# Designing a minibinder against a Bacteroidota transcriptional accessory protein

An isoleucine in a loop, followed by a methionine and a proline, is the landmark of this site, which also takes in several beta strands. The target is a transcriptional accessory protein from Bacteroidota, and the binder is a 92-residue miniprotein.

Target sequence: MSNTKQEGAERKMQLDLSAEVAAGTYSNLVVISHSISEFVLDFARIMPGVDSPRVVSRVIMTPDHAKRLLLALTENVRRYEYLHGEIDLHEDVANPEIPFVGDTRNEA

Starting binder: GIPTFEAPTPDEEGELTVEIDFPSDRPITEDEVRQLIKILREIIKPNFGLNPEEIRRMLEGMAESLEEQVRRNPDNPLLKNFAENFKKVLGE

Computed backbone of the complex, before any changes:
């Protein structure tokens, strides 16, 4: 009787993915903001007939990790396009990008 | 000099970017734009500590950016529809 126990001795950590998180969450809106010390990604969902739109997920990361995310996502998209052809962004769809406007004392 | 935004504390420099993933084959509705603006108000206040007038000015700046994008892309009816509804709802 072969009794091979595959222990995770080489794995000191295992990913715990709860059923709630594993189901995932649809999002069609992301708002990205940052300060010197952190990036915040707020994922929201809007759809016709909903009277209570809300942020469904907020992820906070350091600038270092945000940059690592950018690089990793870029590589994944590049691989996707290699396999399946270029993603058509319809570049004329509005994605407003507004500089933060706050209290400024140097206004002339 | 280096462009800066100053908040009451020296290390609060921030920028907001909004990315919207709507179906590209239909116009965004006025109701969907209303939902978007509500979400932005809820995010902006706690993240930036802005008073209502500053929030209004930020949202108006977004509307102006959309109008500029329409001018650069005059043959995009979806963008024009979005910009018009954004301005309309914001003026409510």
């Amino acid at each position: 009787m072969s009794n091979t126990k595959q222990e995770g001795a080489e794995r000191k950590m295992q990913l715990d993915l709860s059923a709630e998180v594993a189901a995932g969450t649809y999002s069609n809106l992301v708002v990205i903001s940052h300060s010197i010390s952190e990036f915040v990604l707020d994922f929201a969902r809007i759809m016709p007939g909903v009277d209570s739109p809300r942020v469904v997920s907020r992820v906070i990361m350091t600038p270092d990790h945000a940059k690592r995310l950018l690089l990793a996502l870029t590589e994944n998209v590049r691989r996707y396009e290699y396999l399946h052809g270029e993603i058509d962004l319809h570049e004329d769809v509005a994605n407003p990008e507004i500089p933060f406007v706050g209290d400024t004392r140097n206004e002339a | 000099g280096i462009p800066t935004f100053e908040a009451p504390t020296p290390d609060e420099e921030g920028e907001l970017t909004v990315e919207i993933d709507f179906p590209s084959d239909r116009p965004i509705t006025e109701d969907e734009v209303r939902q978007l603006i509500k979400i932005l108000r809820e995010i902006i206040k706690p993240n930036f500590g802005l008073n209502p007038e500053e929030i209004r000015r930020m949202l108006e700046g977004m509307a102006e950016s959309l109008e500029e994008q329409v001018r650069r892309n005059p043959d995009n009816p979806l963008l024009k529809n979005f910009a018009e509804n954004f301005k309309k709802v914001l003026g409510e």

All structures and binding outcomes here are computed estimates, and none has been measured. Each round makes one or two swaps in the parent, meaning the best design up to that point. The first parent is the starting binder, which cannot be placed on the target with confidence.

## 1. Phe5Val + Leu40Gln

With Phe5Val + Leu40Gln, the binder may well bind the target less avidly, by prediction. The swaps shrink a hydrophobic residue in its first strand and make one in its first helix polar. Neither parent nor variant docks reliably, so contacts cannot explain the difference. The starting binder remains the parent.

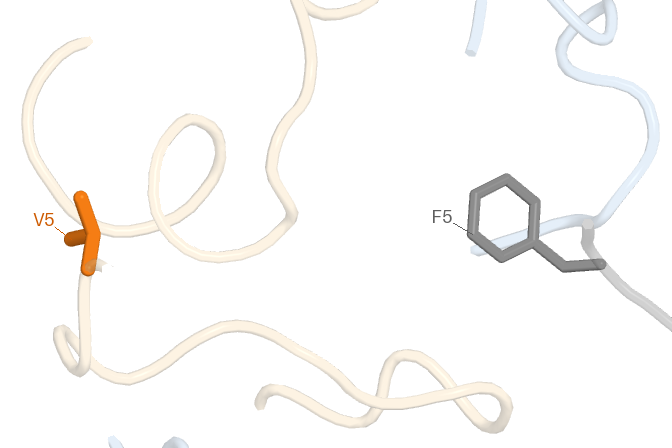
Phe5Val has no target residue near enough to draw; close-ups show old side chains in gray, new ones in orange and target residues in blue. These views use one predicted model apiece and draw its polar contacts as dashes; the discussion ignores those that don't recur across predictions.

## 2. Glu15Tyr + Ser24Asp

The Glu15Tyr + Ser24Asp variant probably binds more strongly, and its predicted pose is now credible. Tyr15, in the binder's second strand, lies against the target's His34 and forms a backbone hydrogen bond with it. Asp24, in a binder loop, just grazes the target's His90. An aromatic ring resting on histidine could steady the strand pairing, though the two swaps cannot be credited separately. Both enter the parent.

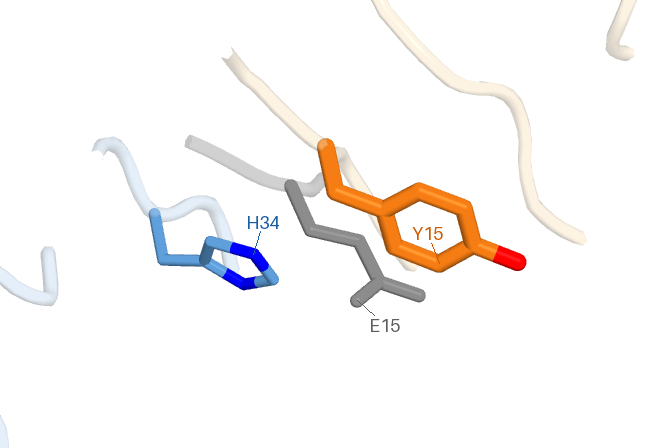
Glu15Tyr is shown with the target's His34.

## 3. Glu19Lys + Gln35Lys

Carrying Glu19Lys + Gln35Lys, the binder is expected to attach far less firmly, and its pose becomes uncertain. In the parent, Glu19 in the second strand pairs through its backbone with the target's Val30. Gln35, in the first helix, sits against the target's Ile46 and Pro53 and hydrogen-bonds to the backbone of Met47 and Val50. Lysine may fit that loop less well than an amide, although the charge reversal at 19 could also contribute. Neither swap is kept.

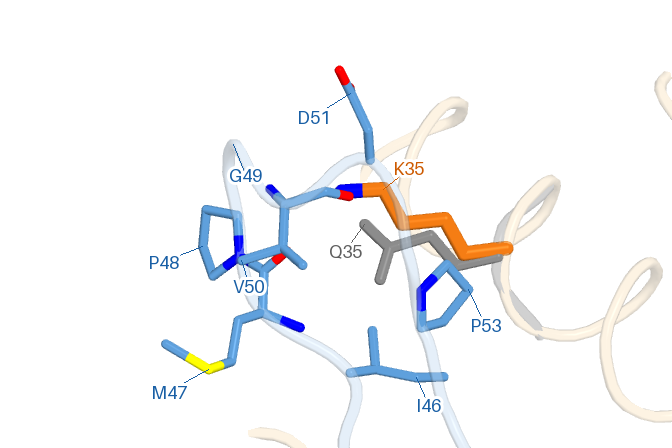
Gln35Lys is shown beside the target's Ile46, Met47, Val50 and Pro53.

## 4. Ile43Lys + Asp75Asn

The predicted call on Ile43Lys + Asp75Asn is a large reduction in binding, with no dependable pose. The parent's Ile43, in the first helix, nestles against the target's Val31, Asp42 and Val55, while loop residue Asp75 has no lasting contact. A charge forced between two valines is the likelier cause, despite the nearby aspartate. The parent stands.

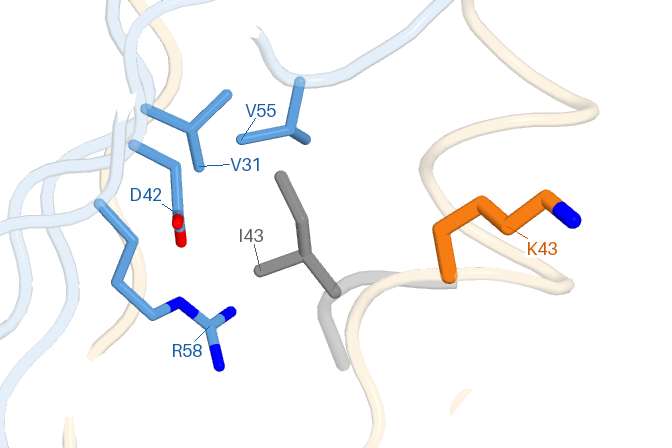
Ile43Lys is shown with the target's Val31, Asp42, Val55 and Arg58.

## 5. Asn47Arg

For the Asn47Arg variant, the modelled interface binds better. Asn47, in the binder's first helix, hydrogen-bonds to the target's Ser33 and Arg58. Arginine gives up Arg58 but keeps Ser33, lies along Val40, and reaches Glu38 with both a salt bridge and a hydrogen bond to its backbone. Elsewhere, the binder's Phe22 gains contact with the target's Ile46. A long, positive side chain appears to suit a spot where an acid sits beyond a hydrophobic surface. Arg47 joins the parent.

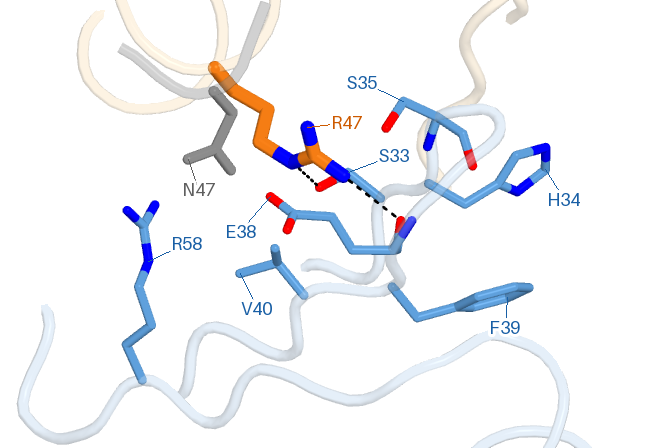
Asn47Arg is shown with the target's Ser33, Glu38, Val40 and Arg58.

## 6. Glu19Val

With Glu19Val, the binder is predicted to bind about as avidly as before. The hydrogen bond to the target's Val30 survives, as befits a bond made by the backbone. The binder's Phe22 picks up the target's Asn28 while its Ile20 loses Leu29, changes that may offset each other. The parent keeps Glu19.

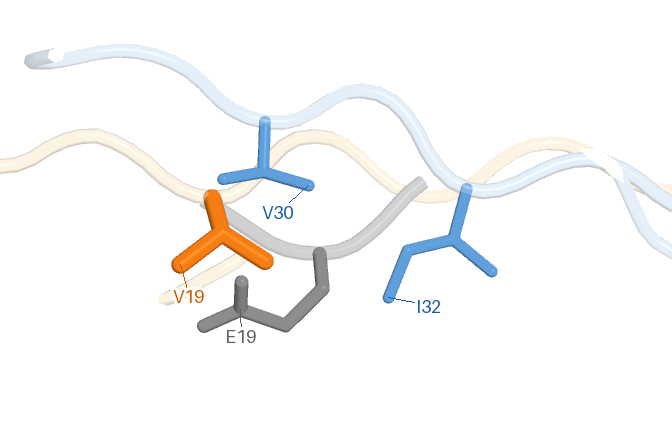
Glu19Val is shown with the target's Val30 and Ile32.

## 7. Glu13Asp + Ile43Phe

The Glu13Asp + Ile43Phe variant is computed to bind far less strongly. Either acid at binder loop position 13 only skims the target's His34, Ser35 and Ile36. Phe43, however, retains only Val55 and loses the contacts isoleucine makes with Val31 and Asp42. Read with round 4, this suggests that the recess needs the right shape as well as hydrophobicity, though neither round changes 43 alone. Both swaps are dropped.

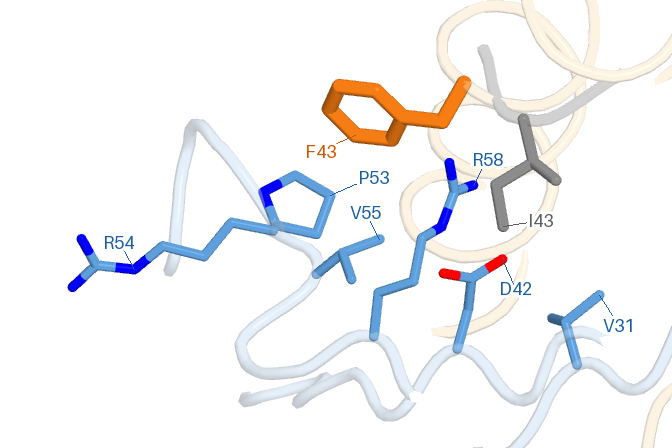
Ile43Phe is shown with the target's Val31, Asp42 and Val55.

## 8. Tyr15Arg + Asp24Phe

Carrying Tyr15Arg + Asp24Phe, the binder is predicted to attach much less firmly and can no longer be placed reliably. The swaps remove the ring beside the target's His34 and the acid near His90. This supports the value of the pair from round 2 without showing which member matters more. The parent retains both.

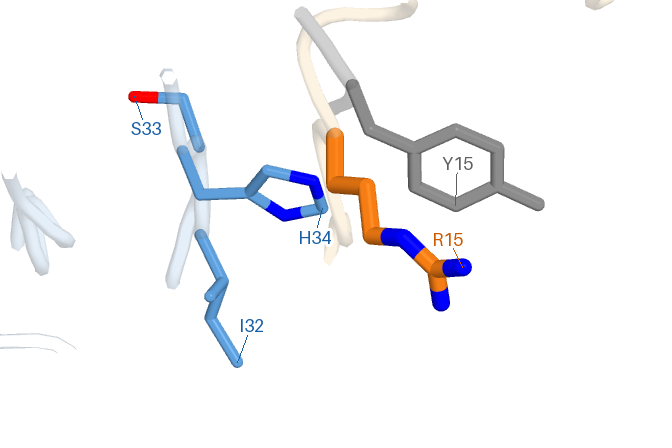
Tyr15Arg is shown with the target's Ile32, Ser33 and His34.

## 9. Leu78Glu

Leu78Glu is predicted to leave binding essentially unchanged. The position lies in the binder's third helix, and neither leucine nor glutamate touches the target consistently, which probably explains why the new charge is tolerated. Leu78 stays.

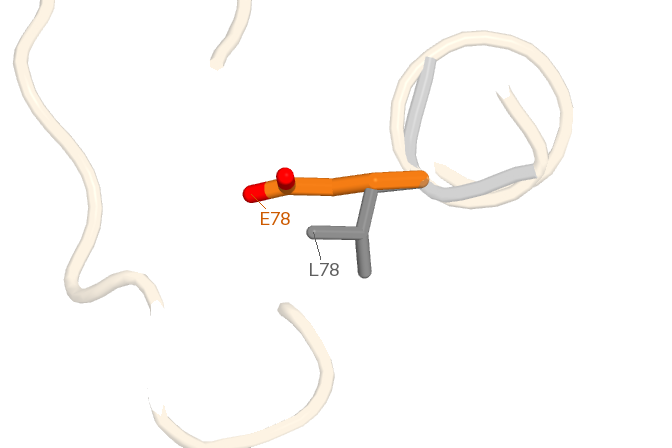
Leu78Glu is shown, with no target residue close enough to draw.

## 10. Glu19Val + Leu78Gln

For the Glu19Val + Leu78Gln variant, the computed interface binds much as the parent's does. Val19 again preserves the backbone bond to the target's Val30, and Gln78 makes no regular contact. This agrees with rounds 6 and 9, and neither swap is adopted.

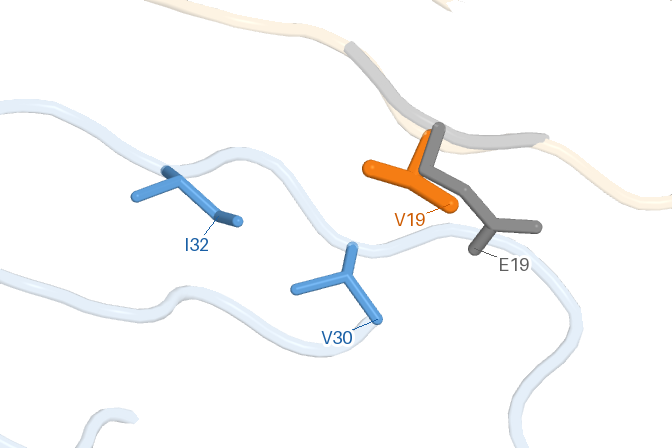
Glu19Val is shown beside the target's Val30 and Ile32.

## 11. Arg26Lys + Phe48Ile

With Arg26Lys + Phe48Ile, the binder is expected to bind far less avidly, and its placement becomes doubtful. In the parent, loop residue Arg26 brushes the target's Pro48, and Phe48 in the first helix rests on the target's Ser33. Losing the broad ring looks more drastic than exchanging one positive residue for another, but either could be responsible. The parent is unchanged.

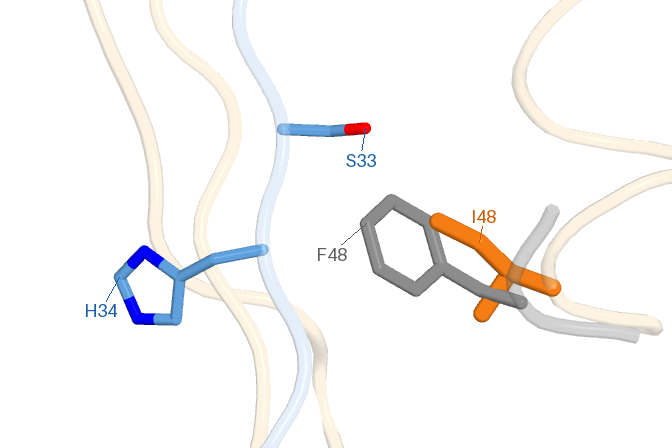
Phe48Ile is shown with the target's Ser33 and His34.

## 12. Gly14Met

The Gly14Met variant probably binds far less strongly, according to the prediction. Gly14, in the loop before the binder's second strand, makes only glancing contact with the target's His34. Methionine instead meets the target's Phe100, and the pose shifts. The binder's Met62 gains the target's Ile98, but its Phe22, Leu36 and Ile39 all lose Ile46. The new hydrophobic contacts seem a poor trade for that cluster. Gly14 stays.

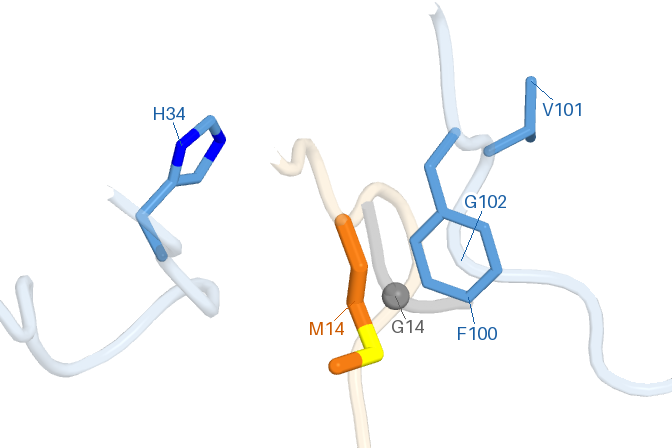
Gly14Met is shown with the target's His34, Phe100, Val101 and Gly102.

## 13. Gly1Arg

Carrying Gly1Arg, the binder is predicted to attach with roughly equal firmness. Gly1 forms backbone hydrogen bonds with the target's Leu89 and His90, whereas arginine only grazes them. These bonds at the tip of the chain apparently contribute little. The swap is not kept.

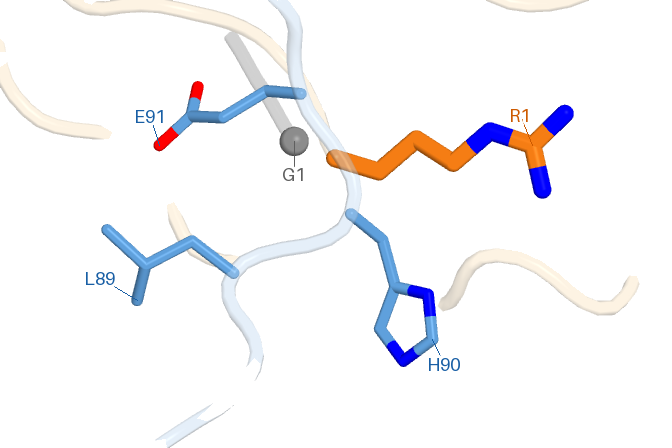
Gly1Arg is shown with the target's Leu89, His90 and Glu91.

## 14. Leu16Met + Pro46Asp

The predicted call on Leu16Met + Pro46Asp is that it enhances binding. Met16, in the binder's second strand, covers the target's Val31 and Ser33 as leucine does. In the first helix, Pro46 has no persistent contact, but Asp46 forms a salt bridge with the target's Arg58. The binder's Arg47 loses its hydrogen bond to the Glu38 backbone while keeping its salt bridge. The new charge pair is the most visible explanation, although removing a helical proline or adding methionine may also help. Both swaps enter the parent.

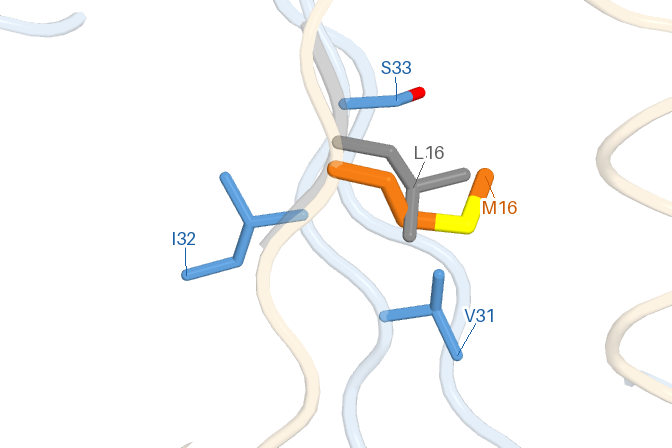
Leu16Met is shown with the target's Val31, Ile32 and Ser33.

## 15. Ile2Leu + Leu36Glu

For the Ile2Leu + Leu36Glu variant, the modelled interface binds far worse. Binder position 2 makes no sustained contact with either side chain. Leu36, in the first helix, spans the target's Leu29 and Ile46, but glutamate keeps only Leu29. The pose shifts, and the binder's Phe22 and Ile39 also lose Ile46, as in round 12. A charge within this hydrophobic cluster is the probable cause. Both swaps are discarded.

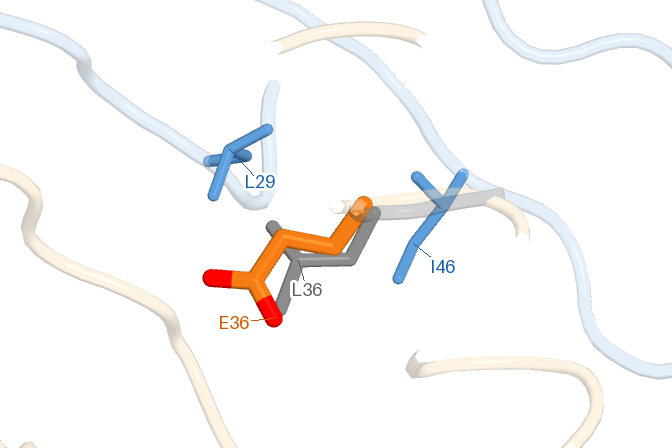
Leu36Glu is shown with the target's Leu29 and Ile46.

## 16. Arg26Met + Leu36Arg

With Arg26Met + Leu36Arg, predicted binding is far less avid, and no trustworthy pose emerges. The binder again presents a charge to the target's Leu29 and Ile46, this time a positive one. That patch seems to tolerate neither sign, though replacing Arg26 near the target's Pro48 may share the blame. The parent stands.

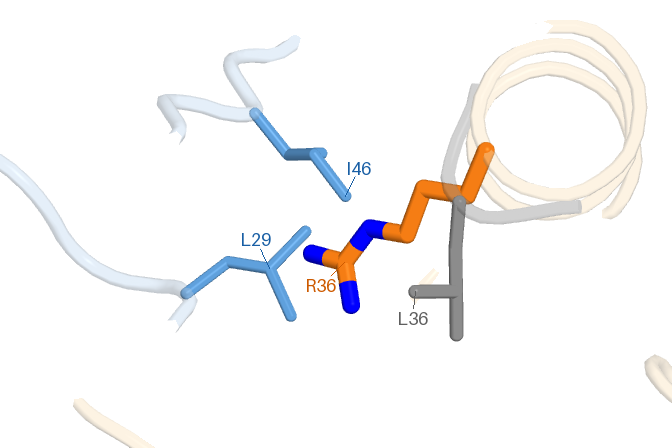
Leu36Arg is shown beside the target's Leu29 and Ile46.

## 17. Arg47Glu

The Arg47Glu variant is computed to bind far less strongly. Glutamate still touches the target's Val40 and even forms a salt bridge with Arg58, but it loses the Ser33 hydrogen bond and the Glu38 salt bridge. Its charge now sits close to the target's Glu38 and Asp42, and the pose shifts. Repulsion plausibly outweighs the new pairing, in keeping with round 5. Arg47 stays.

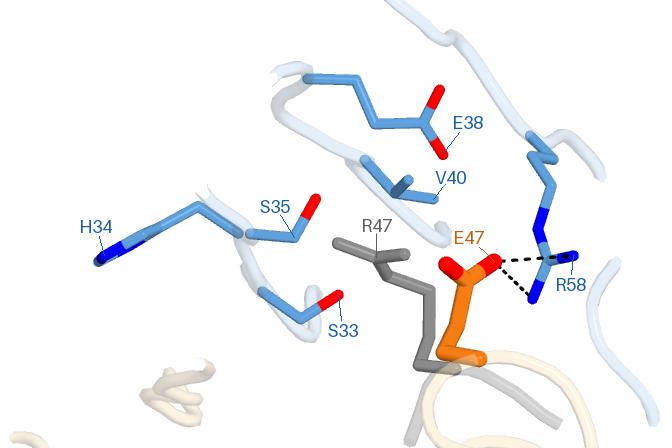
Arg47Glu is shown with the target's Ser33, Glu38, Val40 and Arg58.

## 18. Glu19Ile

Carrying Glu19Ile, the binder is expected to attach less firmly. The backbone bond to the target's Val30 holds, while the binder's Ile39 loses contact with the target's Ala44. The local contacts do not explain why isoleucine costs something when the similar valine does not. Glu19 stays.

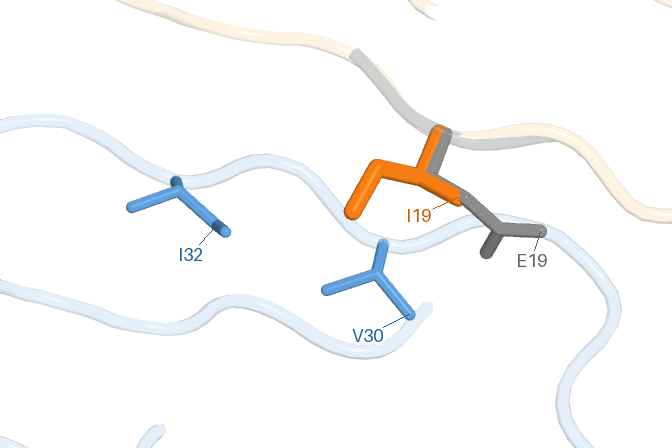
Glu19Ile is shown with the target's Val30 and Ile32.

## 19. Val18Tyr + Arg26Tyr

Val18Tyr + Arg26Tyr is predicted to reduce binding sharply, leaving the pose unresolved. The parent's Val18, in the second strand, lightly touches the target's Leu29 and Val30, and a tyrosine there may crowd the paired strands. Yet every variant that replaces Arg26 fares far worse, always alongside another swap, so that residue may matter more than its faint contact with the target's Pro48 suggests. Neither swap is kept.

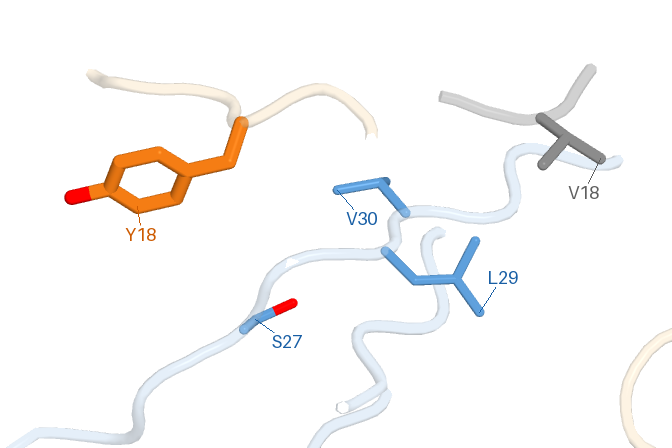
Val18Tyr is shown with the target's Ser27, Leu29 and Val30.

## What this target wants

The best design is the parent from round 14, carrying Glu15Tyr + Leu16Met + Ser24Asp + Pro46Asp + Asn47Arg. It is predicted to bind far better than the start, with a confidently modelled interface.

Final binder: GIPTFEAPTPDEEGYMTVEIDFPDDRPITEDEVRQLIKILREIIKDRFGLNPEEIRRMLEGMAESLEEQVRRNPDNPLLKNFAENFKKVLGE

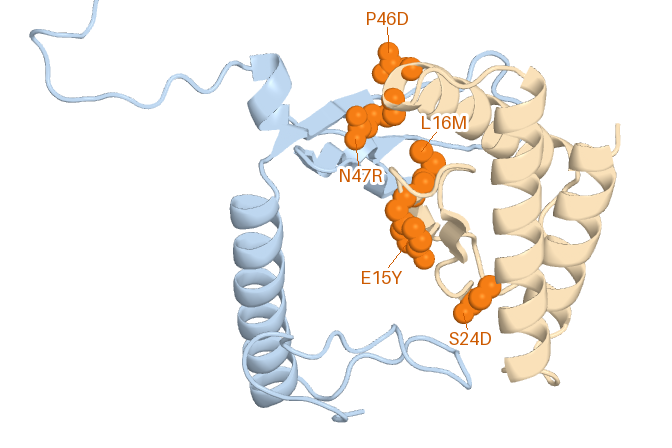
The final complex shows the target in pale blue, the binder in pale orange and the side chains that differ from the start as orange spheres.

The predictions favor a binder that lays a strand alongside the target's. Binder residues Tyr15, Thr17, Glu19 and Asp21 pair through their backbones with His34, Ile32, Val30 and Asn28, respectively. An aromatic ring at 15 appears useful, together with Asp24, which hydrogen-bonds to the target's His90 in the final model.

They also favor hydrophobic cover beside that strand. The binder's Phe22, Leu36 and Ile39 gather on the target's Ile46, its Met16 and Leu40 meet Val31, and its Ile43 fits between Val31 and Val55. The binder's Gln35 supplies an amide for the backbone of the Ile46 loop, and its Phe48 covers the target's Ser33. Charges are favored where they have partners: an acid at binder position 46 for Arg58, and arginine at 47 for Glu38.

The clearest things to avoid, each tested alone, are an acid at 47 and methionine at 14, and isoleucine at 19 carries a smaller penalty. Paired swaps also warn against charges at 35, 36 or 43, large rings at 18 or 43, and replacing Arg26 or Phe48. Positions 1 and 78 tolerate the swaps tried, with no predicted gain.